The target is ribosome hibernation promoting factor from unclassified Candidatus Dadabacteria, possibly just one domain of it.

Target sequence: MNIELIGKGIDVSEDLKSYVEHKLSTFEQHLREVGEGEVEVVVTLNVEKHRQRHRVDIDVYLKTPGGGALHAWEESNDIYMSLEFALDDIEKQLNRLKERRLERRKEIAREKTKSHNEEVSSSPLELVVEEKFPILKPISVEEALMVLQDEGRFFLPFRNAETGEISVIYRKKSGKYGLVSS

Starting binder: GNYFPPPGGWTLEQRIEAMFDAVDELVEQAPEIERREGLRFLKGMADQIPQDDDPALQELRRRLDRLLRQ

Predicted starting complex, target first:
């Protein structure tokens, strides 16, 4: 886990740096379970002393193919309190992401079976597409990425819900993902 | 996000370049069965592109044909 700490309106003391690093270390195993490879975390501390506002932004860059990212921010009159609240928000986002992947997997599997039953009655263009690309319904690129990751695949054809086009998401050796659109 | 192309659509050149990259990554990384399935799918996509006289598209199609015969 790579940690970058940025202070705005505050000098980041060694005590504050050690505290942030310690708190993030308790999340390291949780983050590694979601991401593939080294996770990058950027913590931004922004202090407006005249307003007694201490804002913490946490950006988590998951080294998954597709470059998944999480963001949370909190502010209060205490920098340590804002950090704790922002970390709680990140944890909640991680849990929701994990649950969405599981539910989306089940839903996509059911939709794929239904599409095969409907292939015969499709329009000429849709018949050609469904004969080669048995995808039941359009999904987002983000959902396709989750499917690719959850199934441990290197290549996933899908129908893009935002464009209506047949697309492919694929793994790159860099740890990033690529998208091919028709 | 930033990993995917921005909104506003893809040019033919961008689509062909992405297909070349997908081919290279499949050949290098994918298990044989998934590699072959992926190459067949990419060939189908390339064959549906109507600009048949585009030199880059012709090269992409030739490369896919060669790989699928292996």

All structures and binding effects here are computed and would need confirming by experiment.

Round 1. What affinity change is expected when the binder has asparagine in place of Phe4, histidine in place of Trp10 and phenylalanine in place of Ala22?

Result: None to speak of, so the starting design remains the incumbent. Phe22 extends alanine's contact with target Tyr170 to Phe155, Val168 and Val180. However, His10 loses target Leu179, and binder Asp21 lets go of target Tyr170 and Lys172. Gains and losses may cancel.

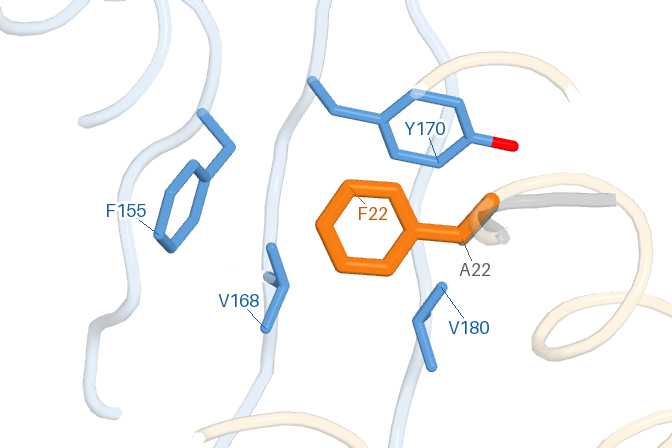
Phenylalanine (new, orange) in place of Ala22 (old, gray), with target Phe155, Val168, Tyr170 and Val180 (blue). Each close-up shows one of several predicted models, with close polar atoms joined by dashes; only those that persist from model to model count as bonds in the text.

Round 2. Classify predicted binding with arginine in place of Trp10, isoleucine in place of Arg15, asparagine in place of Gln29 and phenylalanine in place of Met45: increased, decreased or unchanged?

Result: Greatly decreased, with no reliable binding arrangement. Arg15 and Gln29 had hydrogen-bonded to the target backbone at Ser182 and Arg171, respectively. Isoleucine's side chain cannot do so, and asparagine may fall short.

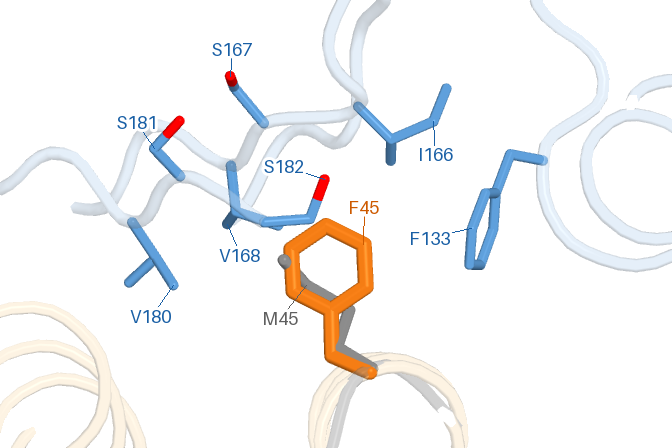
Phenylalanine in place of Met45, with target Phe133, Val168, Val180 and Ser182.

Round 3. Is the predicted effect of leucine in place of Ala18, tryptophan in place of Glu25 and isoleucine in place of Glu34 a help, a hindrance or neither?

Result: A major hindrance, leaving the binder's placement uncertain. Isoleucine cannot reproduce Glu34's hydrogen bonds to the backbone of target Phe154 and Phe155. The bulkier Leu18 and Trp25 may also crowd target Val180 and Tyr170.

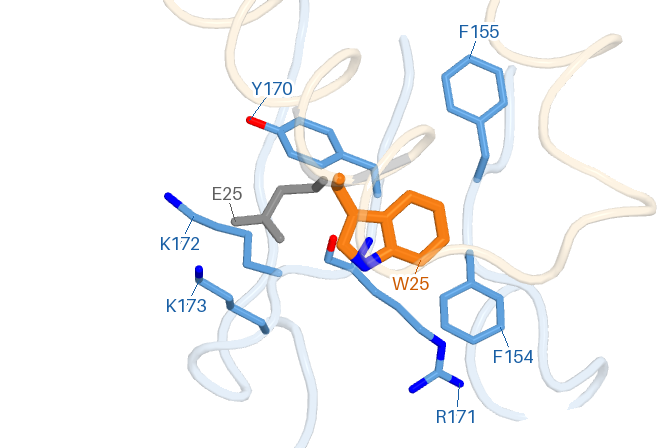
Tryptophan in place of Glu25, with target Tyr170, Lys172 and Lys173.

Round 4. Does modelled affinity improve with isoleucine in place of Ala18, asparagine in place of Ala22 and glutamate in place of Ala30?

Result: No, it drops sharply, and no convincing complex forms. These alanines rested against target Val180, Tyr170 and Phe154, respectively. Branching, polarity or charge could each disturb such close nonpolar contacts.

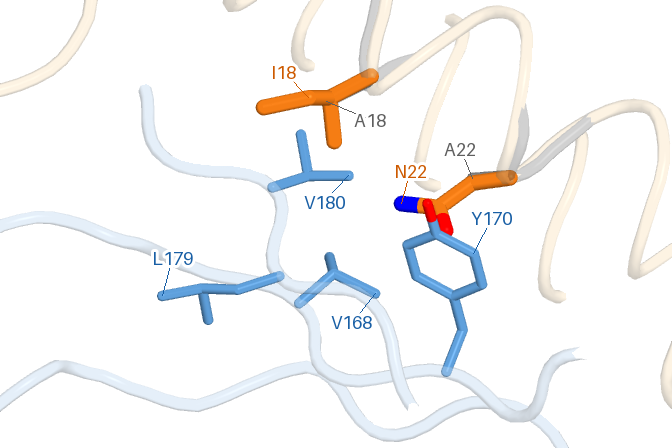
Asparagine in place of Ala22 and isoleucine in place of Ala18, with target Tyr170 and Val180.

Round 5. Are valine in place of Tyr3, serine in place of Ala22 and glutamine in place of Gly44 predicted to be harmful or helpful?

Result: Harmful, apparently. The binder shifts, Val3 finds target Val141 and Tyr177, and Gln44 reaches target Phe133. Ser22 still meets target Tyr170, perhaps less comfortably than nonpolar alanine, but the contacts do not clearly explain the decline.

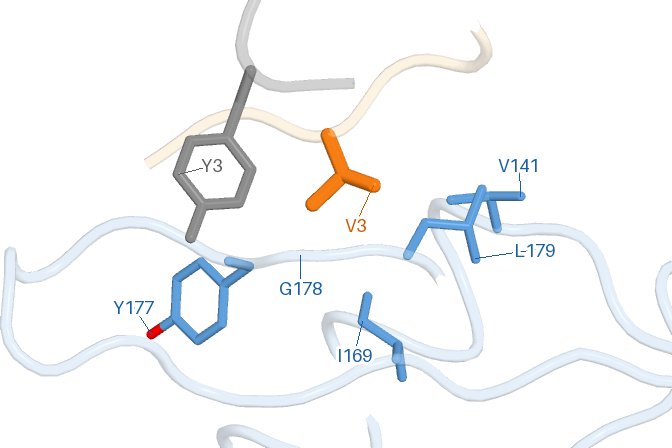
Valine in place of Tyr3, with target Val141 and Tyr177.

Round 6. With isoleucine in place of each of Ala18, Gln29 and Glu34, would the binder be expected to lose grip?

Result: Yes, its modelled grip loosens drastically, with no dependable fit. Gln29 and Glu34 both hydrogen-bonded to the target backbone, and hydrocarbon replacements probably leave those polar groups unpartnered.

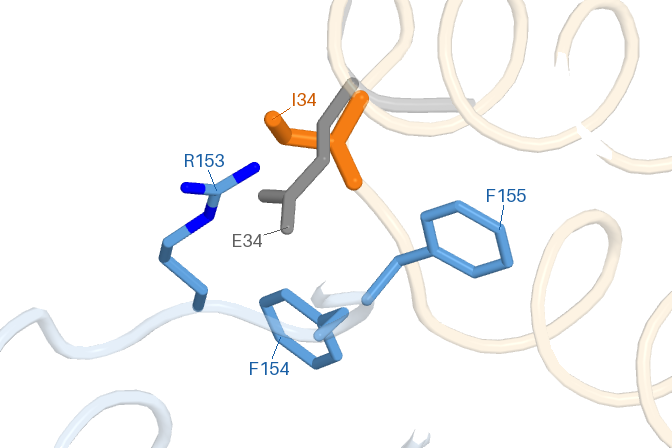
Isoleucine in place of Glu34, with target Arg153, Phe154 and Phe155.

Round 7. What affinity change is expected from threonine in place of Ala18, methionine in place of Leu26 and lysine in place of Glu28?

Result: A decrease. Thr18 and Met26 retain their target partners, Val180 and Phe155. Lys28 forfeits glutamate's salt bridge to target Lys173 and may repel it. Binder Phe41 and Leu42 also slip off target Phe155.

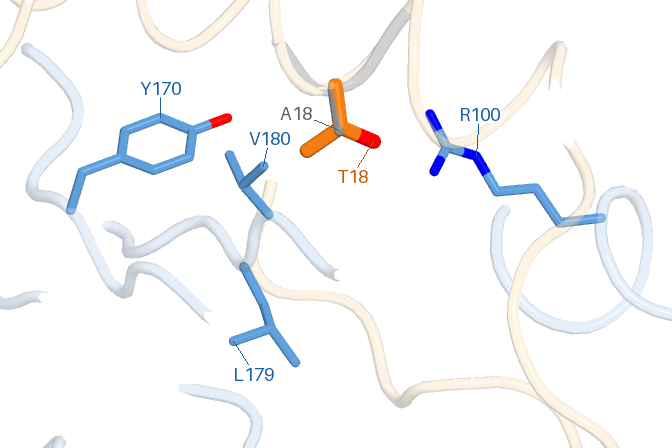
Threonine in place of Ala18, with target Tyr170 and Val180.

Round 8. Is predicted binding increased, decreased or unchanged by leucine in place of Tyr3, asparagine in place of Glu25, phenylalanine in place of Glu37 and glutamine in place of Glu59?

Result: Increased, and this becomes the incumbent. Where tyrosine had no lasting contact, Leu3 lies against target Tyr177, Gly178 and Leu179, plausibly adding hydrophobic contact. Asn25 loses target Tyr170 but keeps the hydrogen bond to target Lys173's backbone. Phe37 and Gln59 make no consistent contact here, and no single mutation can be credited.

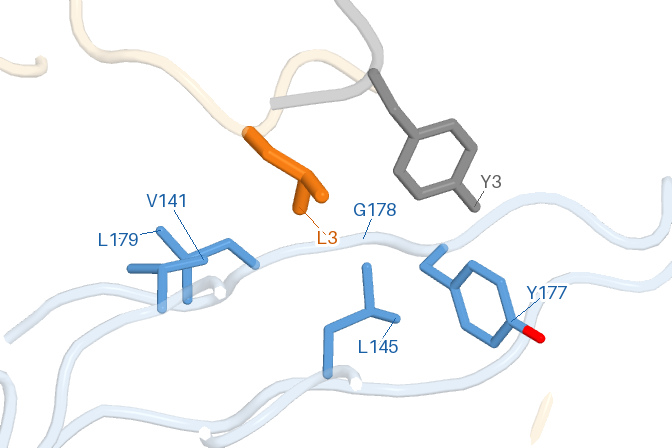
Leucine in place of Tyr3, with target Tyr177, Gly178 and Leu179.

Round 9. What is the predicted verdict on proline in place of Ala18, isoleucine in place of Leu26 and valine in place of Ile33: help, hindrance or neither?

Result: A hindrance. Pro18 and Ile26 still meet target Val180 and Phe155, but binder Leu3 loses target Gly178 and Leu179 as the binder shifts. Proline may distort the first helix.

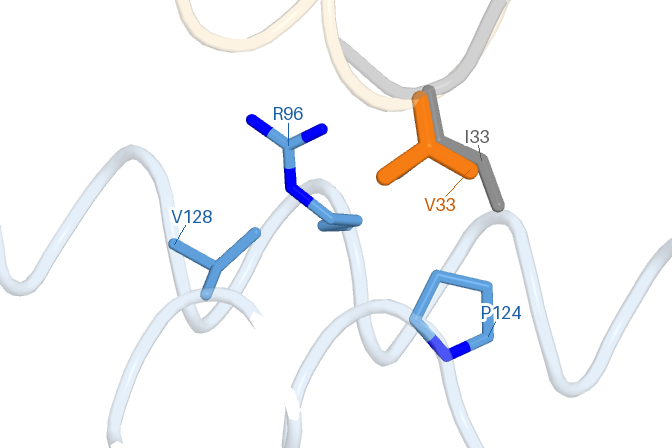
Valine in place of Ile33, with target Arg96, Pro124 and Val128.

Round 10. Do histidine in place of Phe4, proline in place of Trp10 and methionine in place of Arg35 improve computed affinity?

Result: Yes, it improves, and these mutations join the incumbent. Pro10 rests against target Ser181, to which the previous incumbent's Trp10 hydrogen-bonded. His4 and Met35 stay off the interface. Proline might stiffen the loop, but the contacts offer no clear explanation.

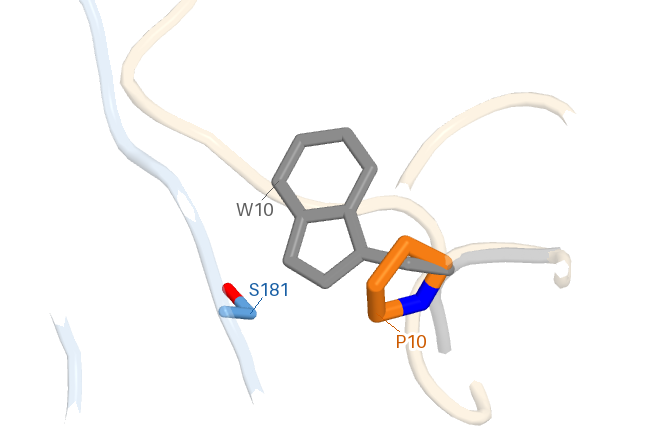
Proline in place of Trp10, with target Ser181.

Round 11. Are aspartate in place of Glu17 and glutamate in place of Ile33 expected to be harmful or helpful?

Result: Neither, apparently, so the incumbent stays. Neither helix position holds a steady contact with the target before or after.

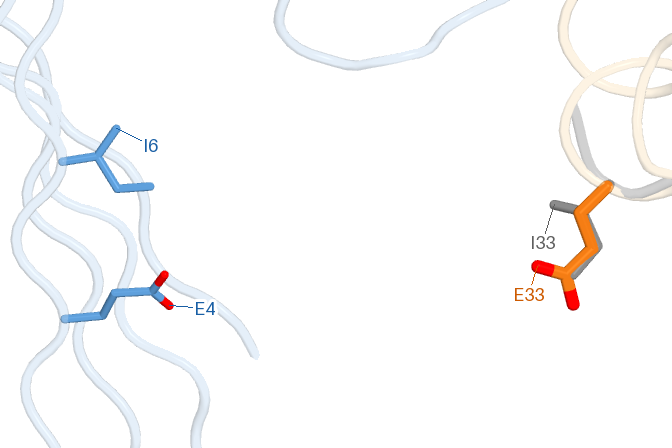
Glutamate in place of Ile33, with target Glu4 and Ile6.

Round 12. Would histidine in place of Asn25 and tryptophan in place of Glu34 loosen the modelled grip?

Result: Yes, severely, leaving no trustworthy arrangement. Both original residues hydrogen-bonded to the target backbone. Tryptophan probably cannot replace Glu34's carboxylate beside target Phe154 and Phe155, though His25 may share the blame.

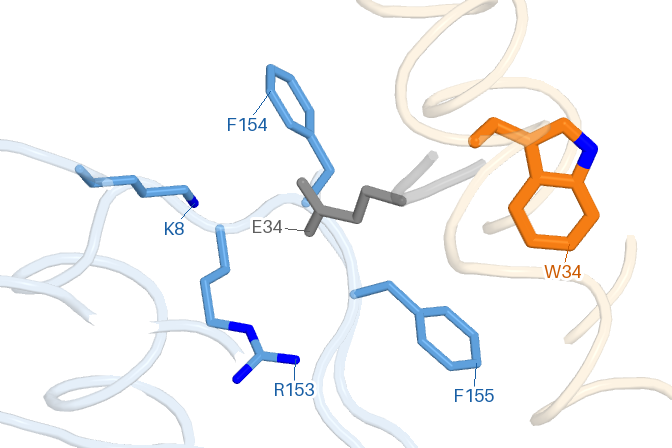
Tryptophan in place of Glu34, with target Arg153, Phe154 and Phe155.

Round 13. What affinity change is expected from glutamate in place of Asp21, valine in place of Ile33 and lysine in place of Leu42?

Result: A large decrease, with no settled placement. Leu42 lay against target Phe155 and Val180, a greasy surface likely to resist lysine's charge. Glu21's extra length may also upset aspartate's hydrogen bond to target Tyr170 and salt bridge to Lys172.

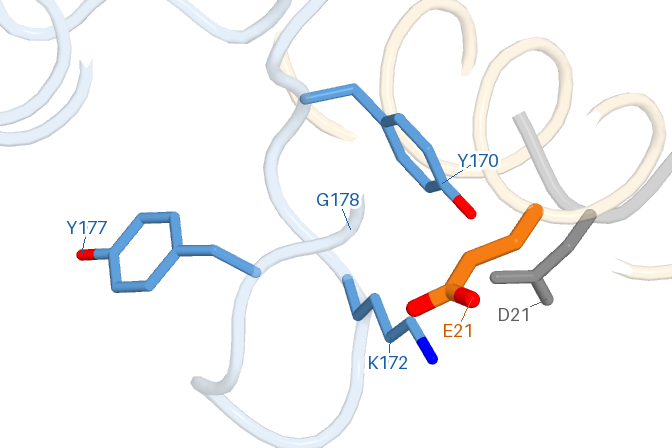
Glutamate in place of Asp21, with target Tyr170 and Lys172.

Round 14. Classify predicted binding with aspartate in place of Leu3, proline in place of Glu34, tyrosine in place of Phe37 and tryptophan in place of Phe41: increased, decreased or unchanged?

Result: Greatly decreased. Pro34 loses glutamate's backbone hydrogen bonds and meets target Tyr61 instead. In the incumbent, Phe37 has come to lie on target Phe155 and Pro157, but Tyr37 keeps only Phe155. Trp41 trades target Phe155 and Ile166 for Lys132 and Phe133, suggesting a poorer hydrophobic fit.

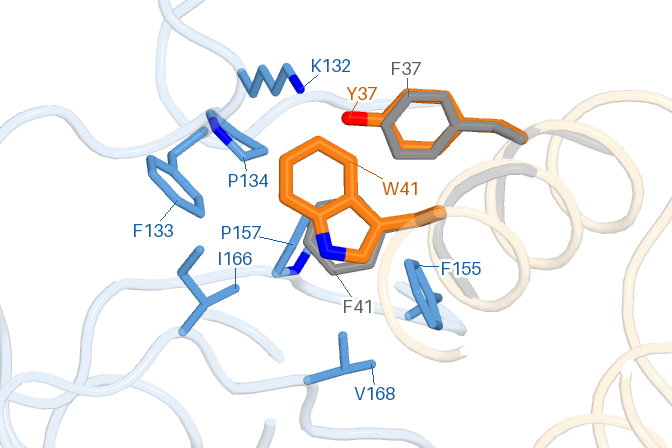
Tryptophan in place of Phe41 and tyrosine in place of Phe37, with target Phe133, Phe155, Pro157 and Val168.

Round 15. Would arginine in place of Phe20 and glutamate in place of Ile33 be a predicted help, a hindrance or neither?

Result: A help, and both enter the incumbent. The binder shifts, but neither position engages the target, so direct contacts do not explain the gain. Charged residues may suit exposed helix positions better, although Glu33 brought no gain alongside Asp17.

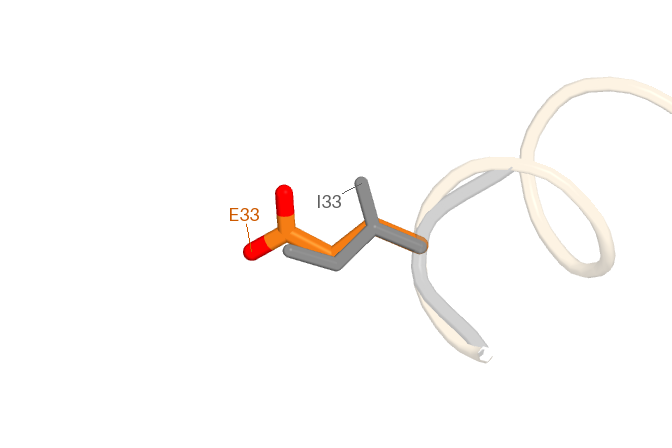
Glutamate in place of Ile33, with no target residue close enough to draw.

Round 16. Does modelled affinity improve with serine in place of Asn2 and glycine in place of Ala22?

Result: No, it drops. Position 2 only grazes target Leu179 either way. Gly22 lacks the methyl group that rested on target Tyr170, and glycine may also weaken the helix.

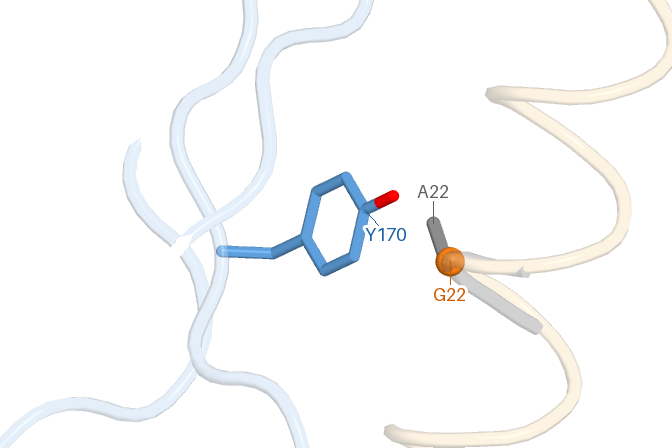
Glycine in place of Ala22, with target Tyr170.

The best design carries the mutations of rounds 8, 10 and 15 and is predicted to bind far better than the starting binder, with a confidently modelled interface.

Final binder: GNLHPPPGGPTLEQRIEAMRDAVDNLVEQAPEEEMRFGLRFLKGMADQIPQDDDPALQQLRRRLDRLLRQ

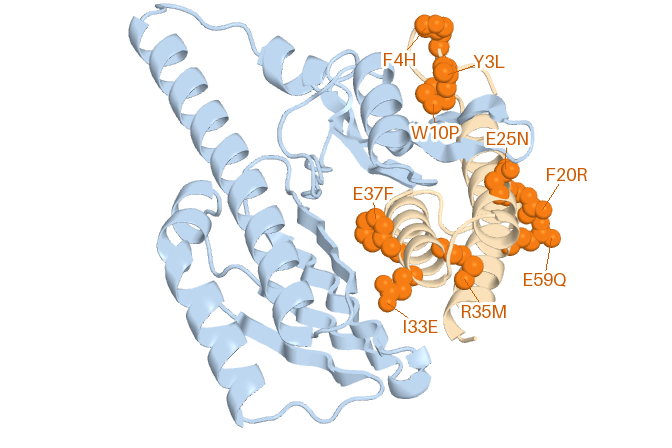
The final complex, with the target pale blue, the binder pale orange and the mutated side chains as orange spheres.

The predictions favor nonpolar side chains over the target's strands: binder Leu26, Phe37, Phe41 and Leu42 around target Phe155, and Ala18, Met19 and Met45 on Val180. Binder Ala22 covers target Tyr170, where phenylalanine also appears tolerable, while Ala30 and Pro31 meet Phe154. At the edge, binder Leu3 rests on target Tyr177 and Pro10 on Ser181.

They also favor precisely placed polar partners. Binder Arg15, Asn25, Gln29 and Glu34 hydrogen-bond to the target backbone, while acidic Asp21 and Glu28 pair with target Lys172 and Lys173.

Because mutations came in groups, individual effects remain inferences. Still, every variant replacing binder Ala18, Gln29 or Glu34 fares worse. The predictions also discourage glycine or small polar residues at binder position 22 and lysine at 28 or 42, and they do not reward added contacts alone.